# Antibody Fv variants against a bacterial NIPSNAP domain-containing protein

Target: MKKLLALALVVSFNLKSEIYEIRDYTIEEEDFEAYVYWAENHFMPYGNARIEIIDFWVSRGKEAIVEGTNPIVSPNGQPNVTWVAKYKSREERDAFFTSLDTDPEWEKVWSKHPNPDAYIHSNARFFRSID

Starting Fv, numbered sequentially along each chain: VH: QVQLQQSGADLVRPGASVKLSCTASGFSVANFAIHWVKQRPEQGLEWIGRIFKLPGSIKYAPKFQDKATLTADTSSNTAYLQLSSLTSEDTAVYYCGRVGRNGSWGQGTTLTVSS VL: DIVMTQSQKLMSTSVGDRVSITCKASQIVGTKVAWYQQKPGQSPKPLIYLASKRQTGVPDRFTGSGSGTDFTLTINNVQSDDLADYFCLQYYAEPYTFGAGTKLELK

This is the structural model for those sequences.
């Protein structure tokens, strides 16, 4: 019993290196439609060829309902863009973002971006599957 | 509170290189475009370039393409401007900052290039 | 490169006046214009973004207007603390470019 539990924990830990990253943005309202066009037509084709993007969601202007005792609500508004990617490891995720620094194909994608200053708020969270 | 703290004044000789720093508090330099600007009394404000670490985009004004190198270190939350092959024309105040909503600028770094 | 022209280099005013500082872009830049205030020995202070939106903490006597190529920063009820240089910036297209500045001084 005790030896089997210890072995199961070691095996389970060593086999679960996959992670999910949820990225939330608050994109400036005046740039939002141009940003969504860029994401759909330029970012997503580039990203889907290189990493496993689970989905890319957009929300037009409705704030989240925040409930609870003394909820904290950002004065910058709620995120209007959310996308999720799955990586084999944190190292693979970091390698992908580092690769963008020198990739001519990424330079082409970014050259069509509507406004690098459109990001009012940015958030990233990392998760593992409970399975 | 969003703040940008820049490195102190520097005096350097022609031909040297220098690396100016810009440390952020209240936000991560990796998640926003960080812009660099040069100011001289007769030339006004000149945009050098910007770095957006995540998702990884660097752009330079053509005038600075062979002069400036922009980098950022996420672990220290610091952006850097490296200037190479310094001449008297590089004597200026250099600012780092964010543009647009929540824009903010550092206090500036005075660089003096003198024989 | 897009040229941002501030046609008035120096403006003289009195406390309580209303002043308008203009900036003209050589190409259409939409609303991607910012305004900065700079006092001697200080860094530029952001005032306006997206041509007309005030940054947090900027008094409502500062207003920005315009779109396309013609932009104006208006200061109502000028205070002695408003004496500074004022610069426009276009951030529509890289390279970003600044106007040469307008100095506001007392008569």

All structures and binding outcomes here are computational predictions, not measured results.

## 1. VH F52R/VL Y49F

The first variant, VH F52R/VL Y49F, was disfavored by the calculation relative to the starting design, which remained the template. In CDR-H2, VH Phe52 had packed against target Trp110, Pro116 and Tyr119. Arginine kept the aromatic neighbors but lost the proline, and nearby VH Pro55 lost its backbone hydrogen bond to target Trp106. A flexible, charged side chain probably suited this ring-lined surface less well. VL framework position 49 only grazed target Glu28 with either residue.

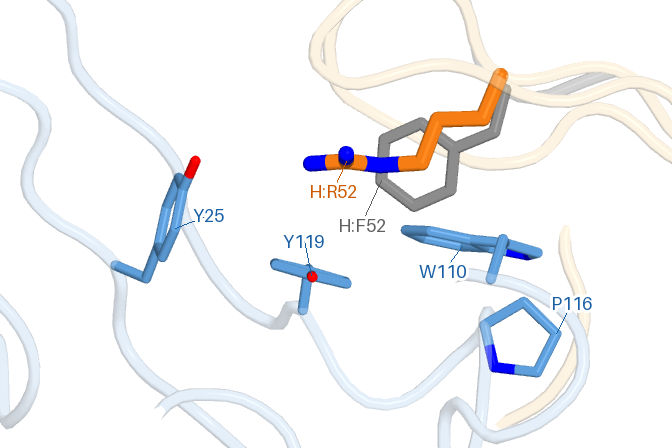
VH F52R near target Tyr25, Trp110, Pro116 and Tyr119, with the old side chain gray, the new one orange and target residues blue. The close-ups each come from a single predicted structure, whose polar contacts are dashed; the text goes by what most predictions agree on, which may be fewer bonds.

## 2. VH N31H/VL K53R

For VH N31H/VL K53R, the predicted effect was negative. Histidine in CDR-H1 preserved the asparagine's hydrogen bond to target Arg23 and its packing on Ser122. Arginine in CDR-L2 kept the lysine's salt bridge to target Glu28 and added one to Glu30. These contacts did not explain the decline.

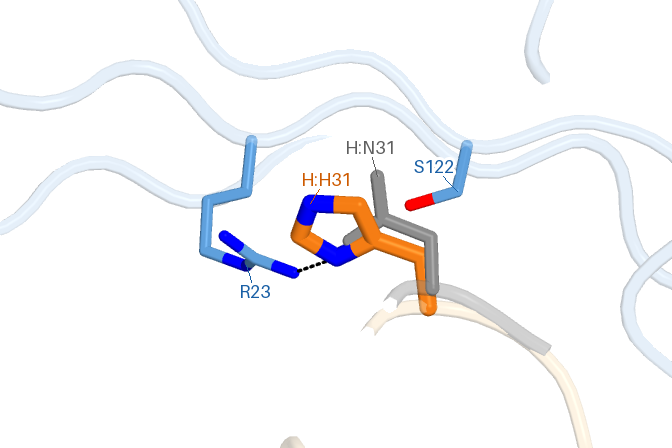
VH N31H beside target Arg23 and Ser122.

## 3. VL L50F/E94L

VL L50F/E94L was strongly disfavored by the calculation. VL Leu50 in CDR-L2 had rested on target Glu28 and Glu30, while VL Glu94 in CDR-L3 had only brushed target Pro116. A rigid ring may have been too bulky beside the glutamates, but the variant could not be placed reliably, so the cause stayed uncertain.

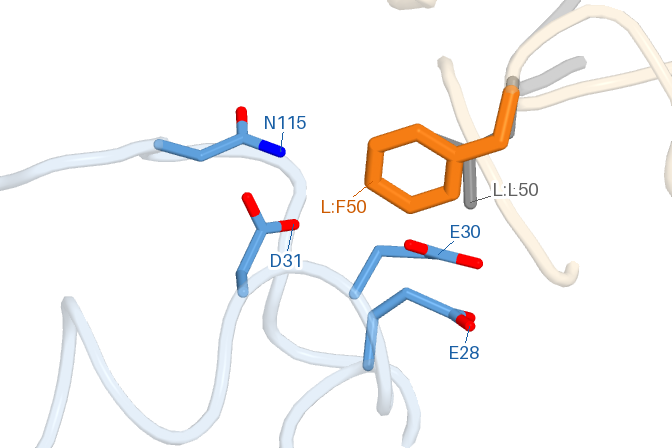
VL L50F with target Glu28, Glu30, Asp31 and Asn115.

## 4. VH A33W/R101T

Combining VH A33W/R101T had a large negative predicted effect. In the template, VH Ala33 of CDR-H1 lay against target Pro116, and VH Arg101 of CDR-H3 packed on target Ile120 and hydrogen-bonded to the Pro75 backbone. No dependable pose emerged. Tryptophan may have crowded the proline, or threonine may have lacked the arginine's reach.

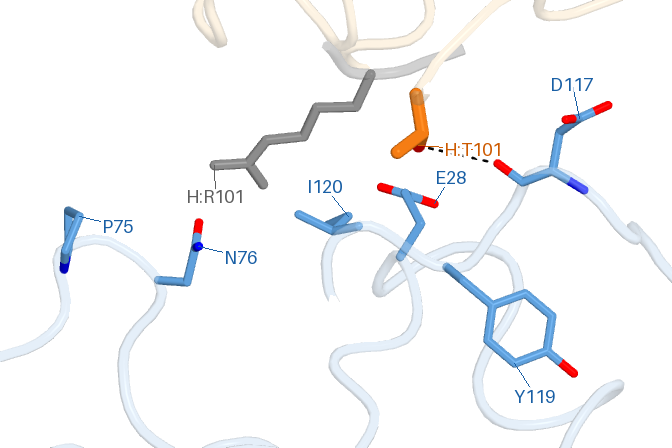
VH R101T with target Glu28, Pro75, Asn76, Asp117, Tyr119 and Ile120.

## 5. VL Y49T/L50P

With VL Y49T/L50P, the predicted effect was about neutral, and the template stayed. VL Thr49 gave up the tyrosine's marginal contact with target Glu28, while VL Pro50 still packed on Glu28 but left Glu30. VH Arg101 traded its bond to the target Pro75 backbone for a salt bridge with Glu28. This part of the interface apparently tolerated smaller side chains.

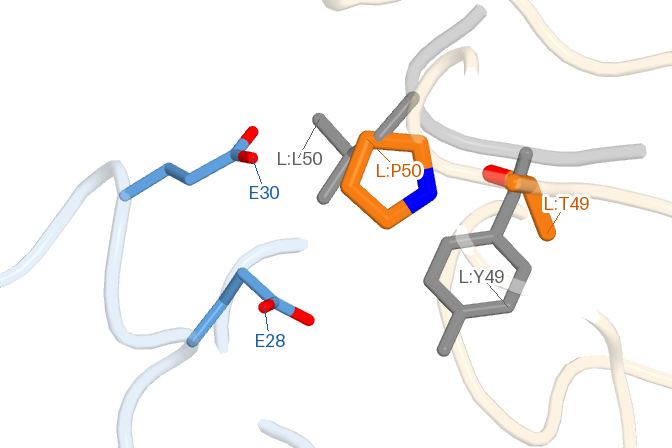
VL Y49T/L50P beside target Glu28 and Glu30.

## 6. VH F52W/VL Y91F

The pair VH F52W/VL Y91F was heavily disfavored by the calculation. The modelled binding mode was too uncertain to assign contacts. Tryptophan may have overfilled the space that VH Phe52 occupied among target Trp110, Pro116 and Tyr119. However, VL Tyr91 in CDR-L3, which had lightly touched target Asn115 and Asp117, lost its hydroxyl at the same time.

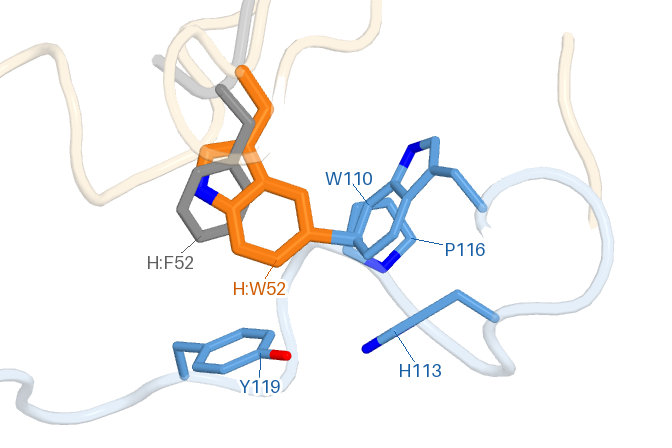
VH F52W among target Trp110, His113, Pro116 and Tyr119.

## 7. VH F32L/P55F

VH F32L/P55F was favored by the calculation and became the template. In CDR-H2, VH Phe55 retained the proline's backbone hydrogen bond to target Trp106 and its packing on the helical Trp106 and Trp110, and it also reached Tyr119. In CDR-H1, VH Leu32 kept target Tyr119 and His121 but lost Ile120.

Elsewhere, VH Leu54 gained packing on target Arg23, and VH Arg98 bonded to the target Ile120 backbone. The salt bridge from VH Lys53 to target Asp101 disappeared, as did the backbone bond from VH Gly56 to target Trp106. Fuller packing against the aromatic cluster plausibly outweighed these losses, although neither substitution was tested alone.

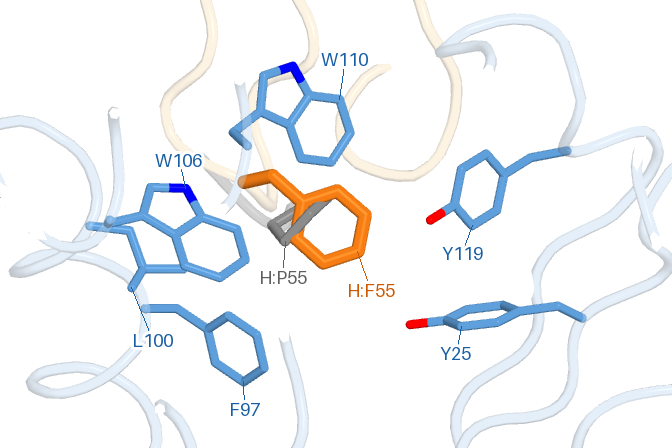
VH P55F with target Tyr25, Phe97, Leu100, Trp106, Trp110 and Tyr119.

## 8. VH K53R/L54K

On the new template, VH K53R/L54K had a strongly negative predicted effect. VH Arg53 formed a salt bridge with target Asp101, which the lysine now hardly reached. VH Lys54 packed on target Arg23 and Phe97, as leucine had, but brought positive charge close to Arg23 and Arg93. Like charges repel, yet these contacts alone could not establish which substitution was costly.

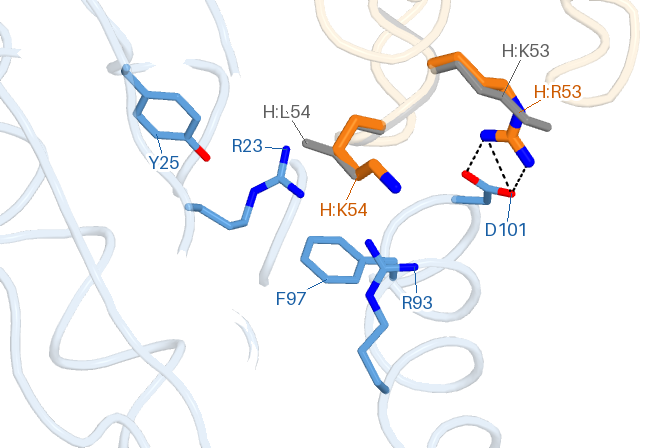
VH K53R/L54K with target Arg23, Tyr25, Arg93, Phe97 and Asp101.

## 9. VH F52V/V99R

The predicted effect of VH F52V/V99R was negative. In CDR-H3, arginine kept the valine's packing on target Asp117 and added a salt bridge to it. VH Val52 held only target Trp110, losing Pro116 and Tyr119. VH Asn31 picked up target Tyr25, but VH Phe55 lost target Tyr119 and other packing thinned. The new charge pair apparently could not compensate for the missing ring.

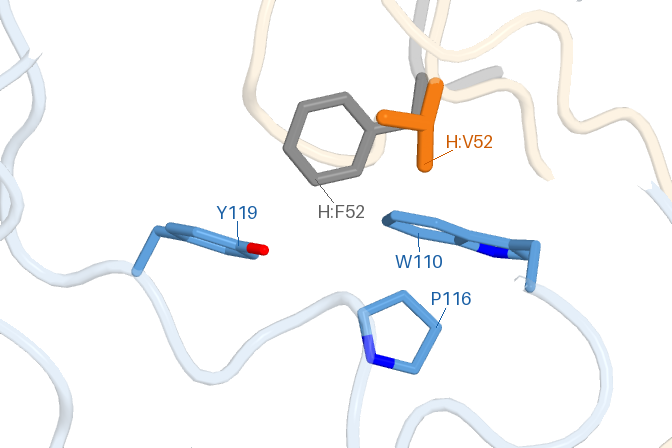
VH F52V with target Trp110, Pro116 and Tyr119.

## 10. VH F55M/G56N

VH F55M/G56N was disfavored by the calculation, by a wide margin. Methionine kept the phenylalanine's partners. VH Gly56 had scarcely met target Leu100 and Asp101, whereas asparagine packed on both and hydrogen-bonded to Asp101 and the Phe97 backbone. However, VH Leu54 shifted from target Arg23 and Phe97 to Tyr25 and Tyr119, and VH Asn31 lost its bond to target Arg23. Replacing the flexible glycine may have distorted CDR-H2, or methionine may have fitted less snugly than a ring.

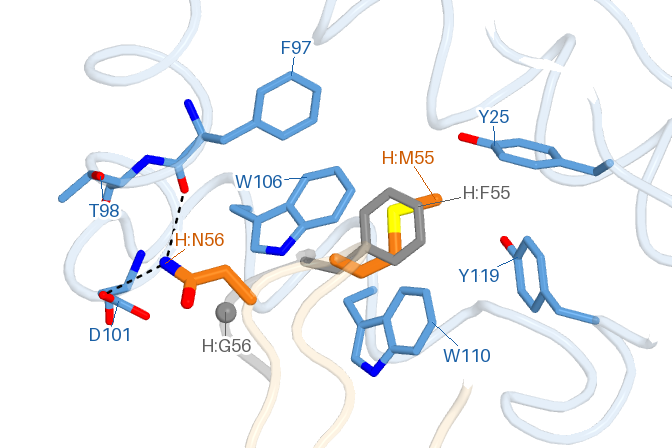
VH F55M/G56N with target Tyr25, Phe97, Thr98, Asp101, Trp106, Trp110 and Tyr119.

## 11. VL K32G/Y96Q

For VL K32G/Y96Q, the predicted effect was large and negative. VL Lys32 in CDR-L1 had formed a salt bridge with target Asp31, and VL Tyr96 in CDR-L3 had hydrogen-bonded to target Asp117. Glycine cannot make that bridge, and glutamine has a shorter reach than tyrosine. Losing these polar anchors was a plausible cause, but there was no trustworthy pose to confirm it.

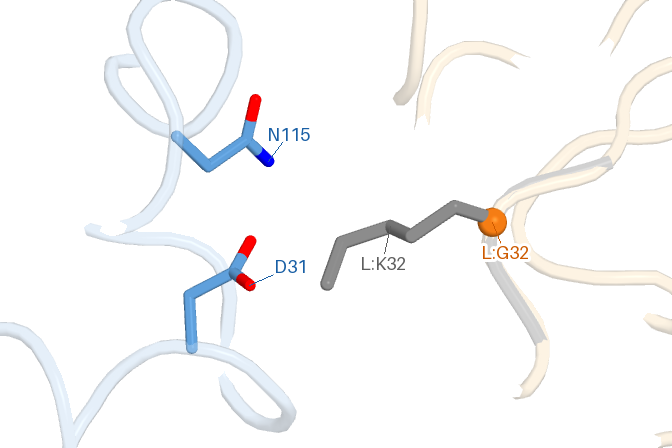
VL K32G near target Asp31 and Asn115, with the variant laid onto the template's pose.

## 12. VH N102R/VL Y96M

VH N102R/VL Y96M was disfavored by the calculation. Arginine in CDR-H3 maintained the asparagine's hydrogen bond to target Asn76 and added packing on Ile120. VL Met96, lacking a hydroxyl, made only glancing contact with target Asp117. The lost hydrogen bond to that carboxylate seemed the likelier cost, consistent with variant 11.

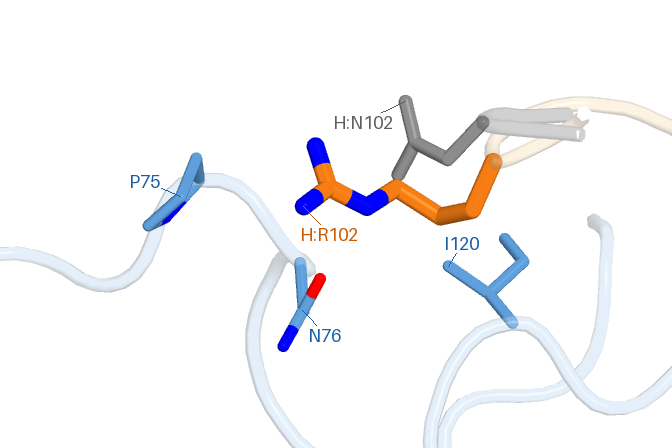
VH N102R with target Pro75, Asn76 and Ile120.

## 13. VH F52H/F55L

Introducing VH F52H/F55L gave a sharply negative predicted effect. The smaller, more polar VH His52 retained only target Tyr119, losing Trp110 and Pro116. VH Leu55 kept the phenylalanine's partners, and VH Lys53 regained its salt bridge to target Asp101. Poorer nonpolar packing was the probable cause, in line with the other replacements of VH Phe52.

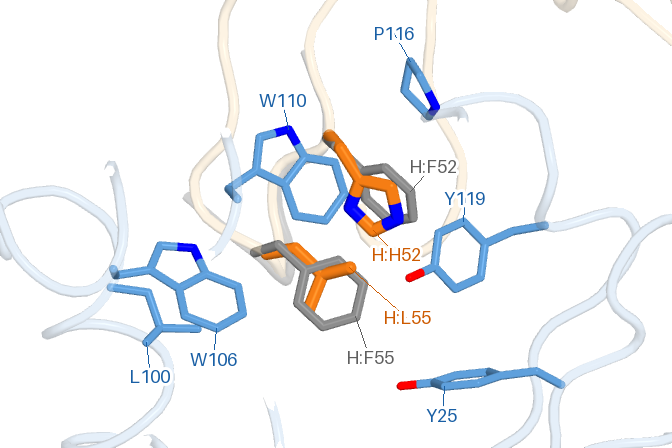
VH F52H/F55L with target Tyr25, Leu100, Trp106, Trp110, Pro116 and Tyr119.

## 14. VH L32G/L54R

VH L32G/L54R was neither favored nor disfavored by the calculation, and the template was kept. VH Gly32 lost the leucine's packing on target Tyr119 and His121. VH Arg54 still packed on target Arg23 and Phe97, with its charge near Arg23 and Arg93. VH Asn31 and Arg98 lost hydrogen bonds, while VH Asn102 switched from target Asn76 to the Ile120 backbone. The contacts did not explain this tolerance, but the result suggested that positive charge at VH position 54 was insufficient to account for variant 8.

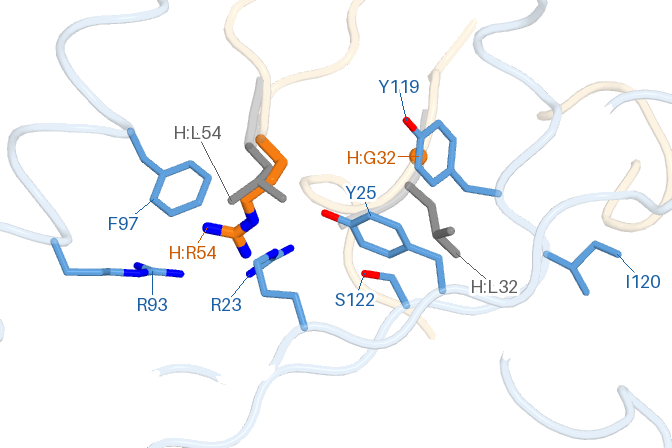
VH L32G/L54R with target Arg23, Tyr25, Arg93, Phe97, Tyr119, Ile120 and Ser122.

## 15. VH N31D/L32F

The predicted effect of VH N31D/L32F was positive, and this variant became the template. VH Asp31 turned the asparagine's hydrogen bond with target Arg23 into a salt bridge and still packed on Ser122. The restored VH Phe32 extended the leucine's contacts with target Tyr119 and His121 to Ile120 and Ser122. Charge complementarity and broader packing along this strand may both have helped.

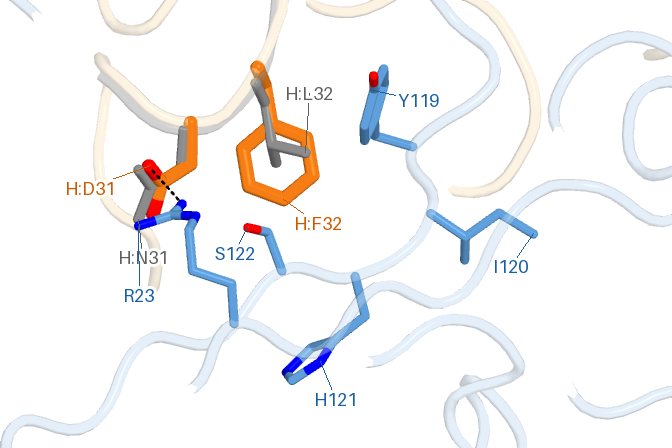
VH N31D/L32F with target Arg23, Tyr119, Ile120, His121 and Ser122.

## The resulting design

Variant 15 was the best overall. It differed from the start only by VH N31D/P55F, yet was strongly favored over it by the calculation and had a confidently modelled interface.

Final Fv: VH: QVQLQQSGADLVRPGASVKLSCTASGFSVADFAIHWVKQRPEQGLEWIGRIFKLFGSIKYAPKFQDKATLTADTSSNTAYLQLSSLTSEDTAVYYCGRVGRNGSWGQGTTLTVSS VL: DIVMTQSQKLMSTSVGDRVSITCKASQIVGTKVAWYQQKPGQSPKPLIYLASKRQTGVPDRFTGSGSGTDFTLTINNVQSDDLADYFCLQYYAEPYTFGAGTKLELK

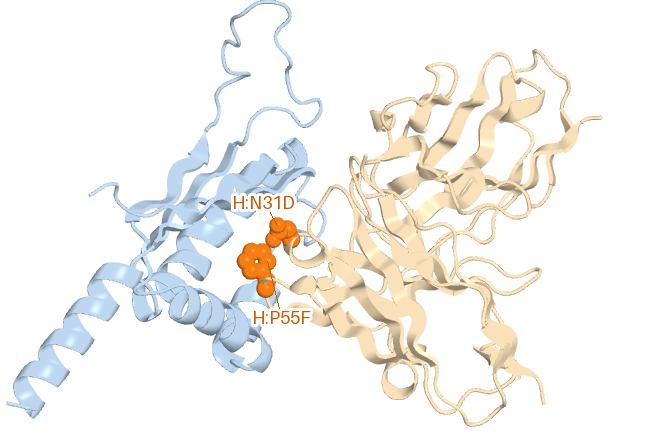
The final complex, with the target pale blue, the binder pale orange and side chains that differ from the start as orange spheres.

## What the predictions favored

Because substitutions came in pairs, preferences at single positions remained inferences. The predictions favored phenylalanines at VH 52 and 55 against the target surface formed by Trp106, Trp110, Pro116 and Tyr119. They also favored aspartate at VH 31 opposite target Arg23, alongside phenylalanine at VH 32 over target Tyr119 to Ser122, although position 32 tolerated smaller residues.

The favored designs kept a hydrogen-bond donor, VL Tyr96, at target Asp117 and a positive charge, VL Lys32, at target Asp31. They also retained the small VH Ala33 and Gly56 and the long VH Arg101.

The predictions argued against replacing VH Phe52, removing those polar partners, or adding bulk at VH 33, VH 56 or VL 50. An extra salt bridge did not by itself signal better predicted binding. The best design added a charge pair and aromatic packing while leaving the surrounding interface largely intact.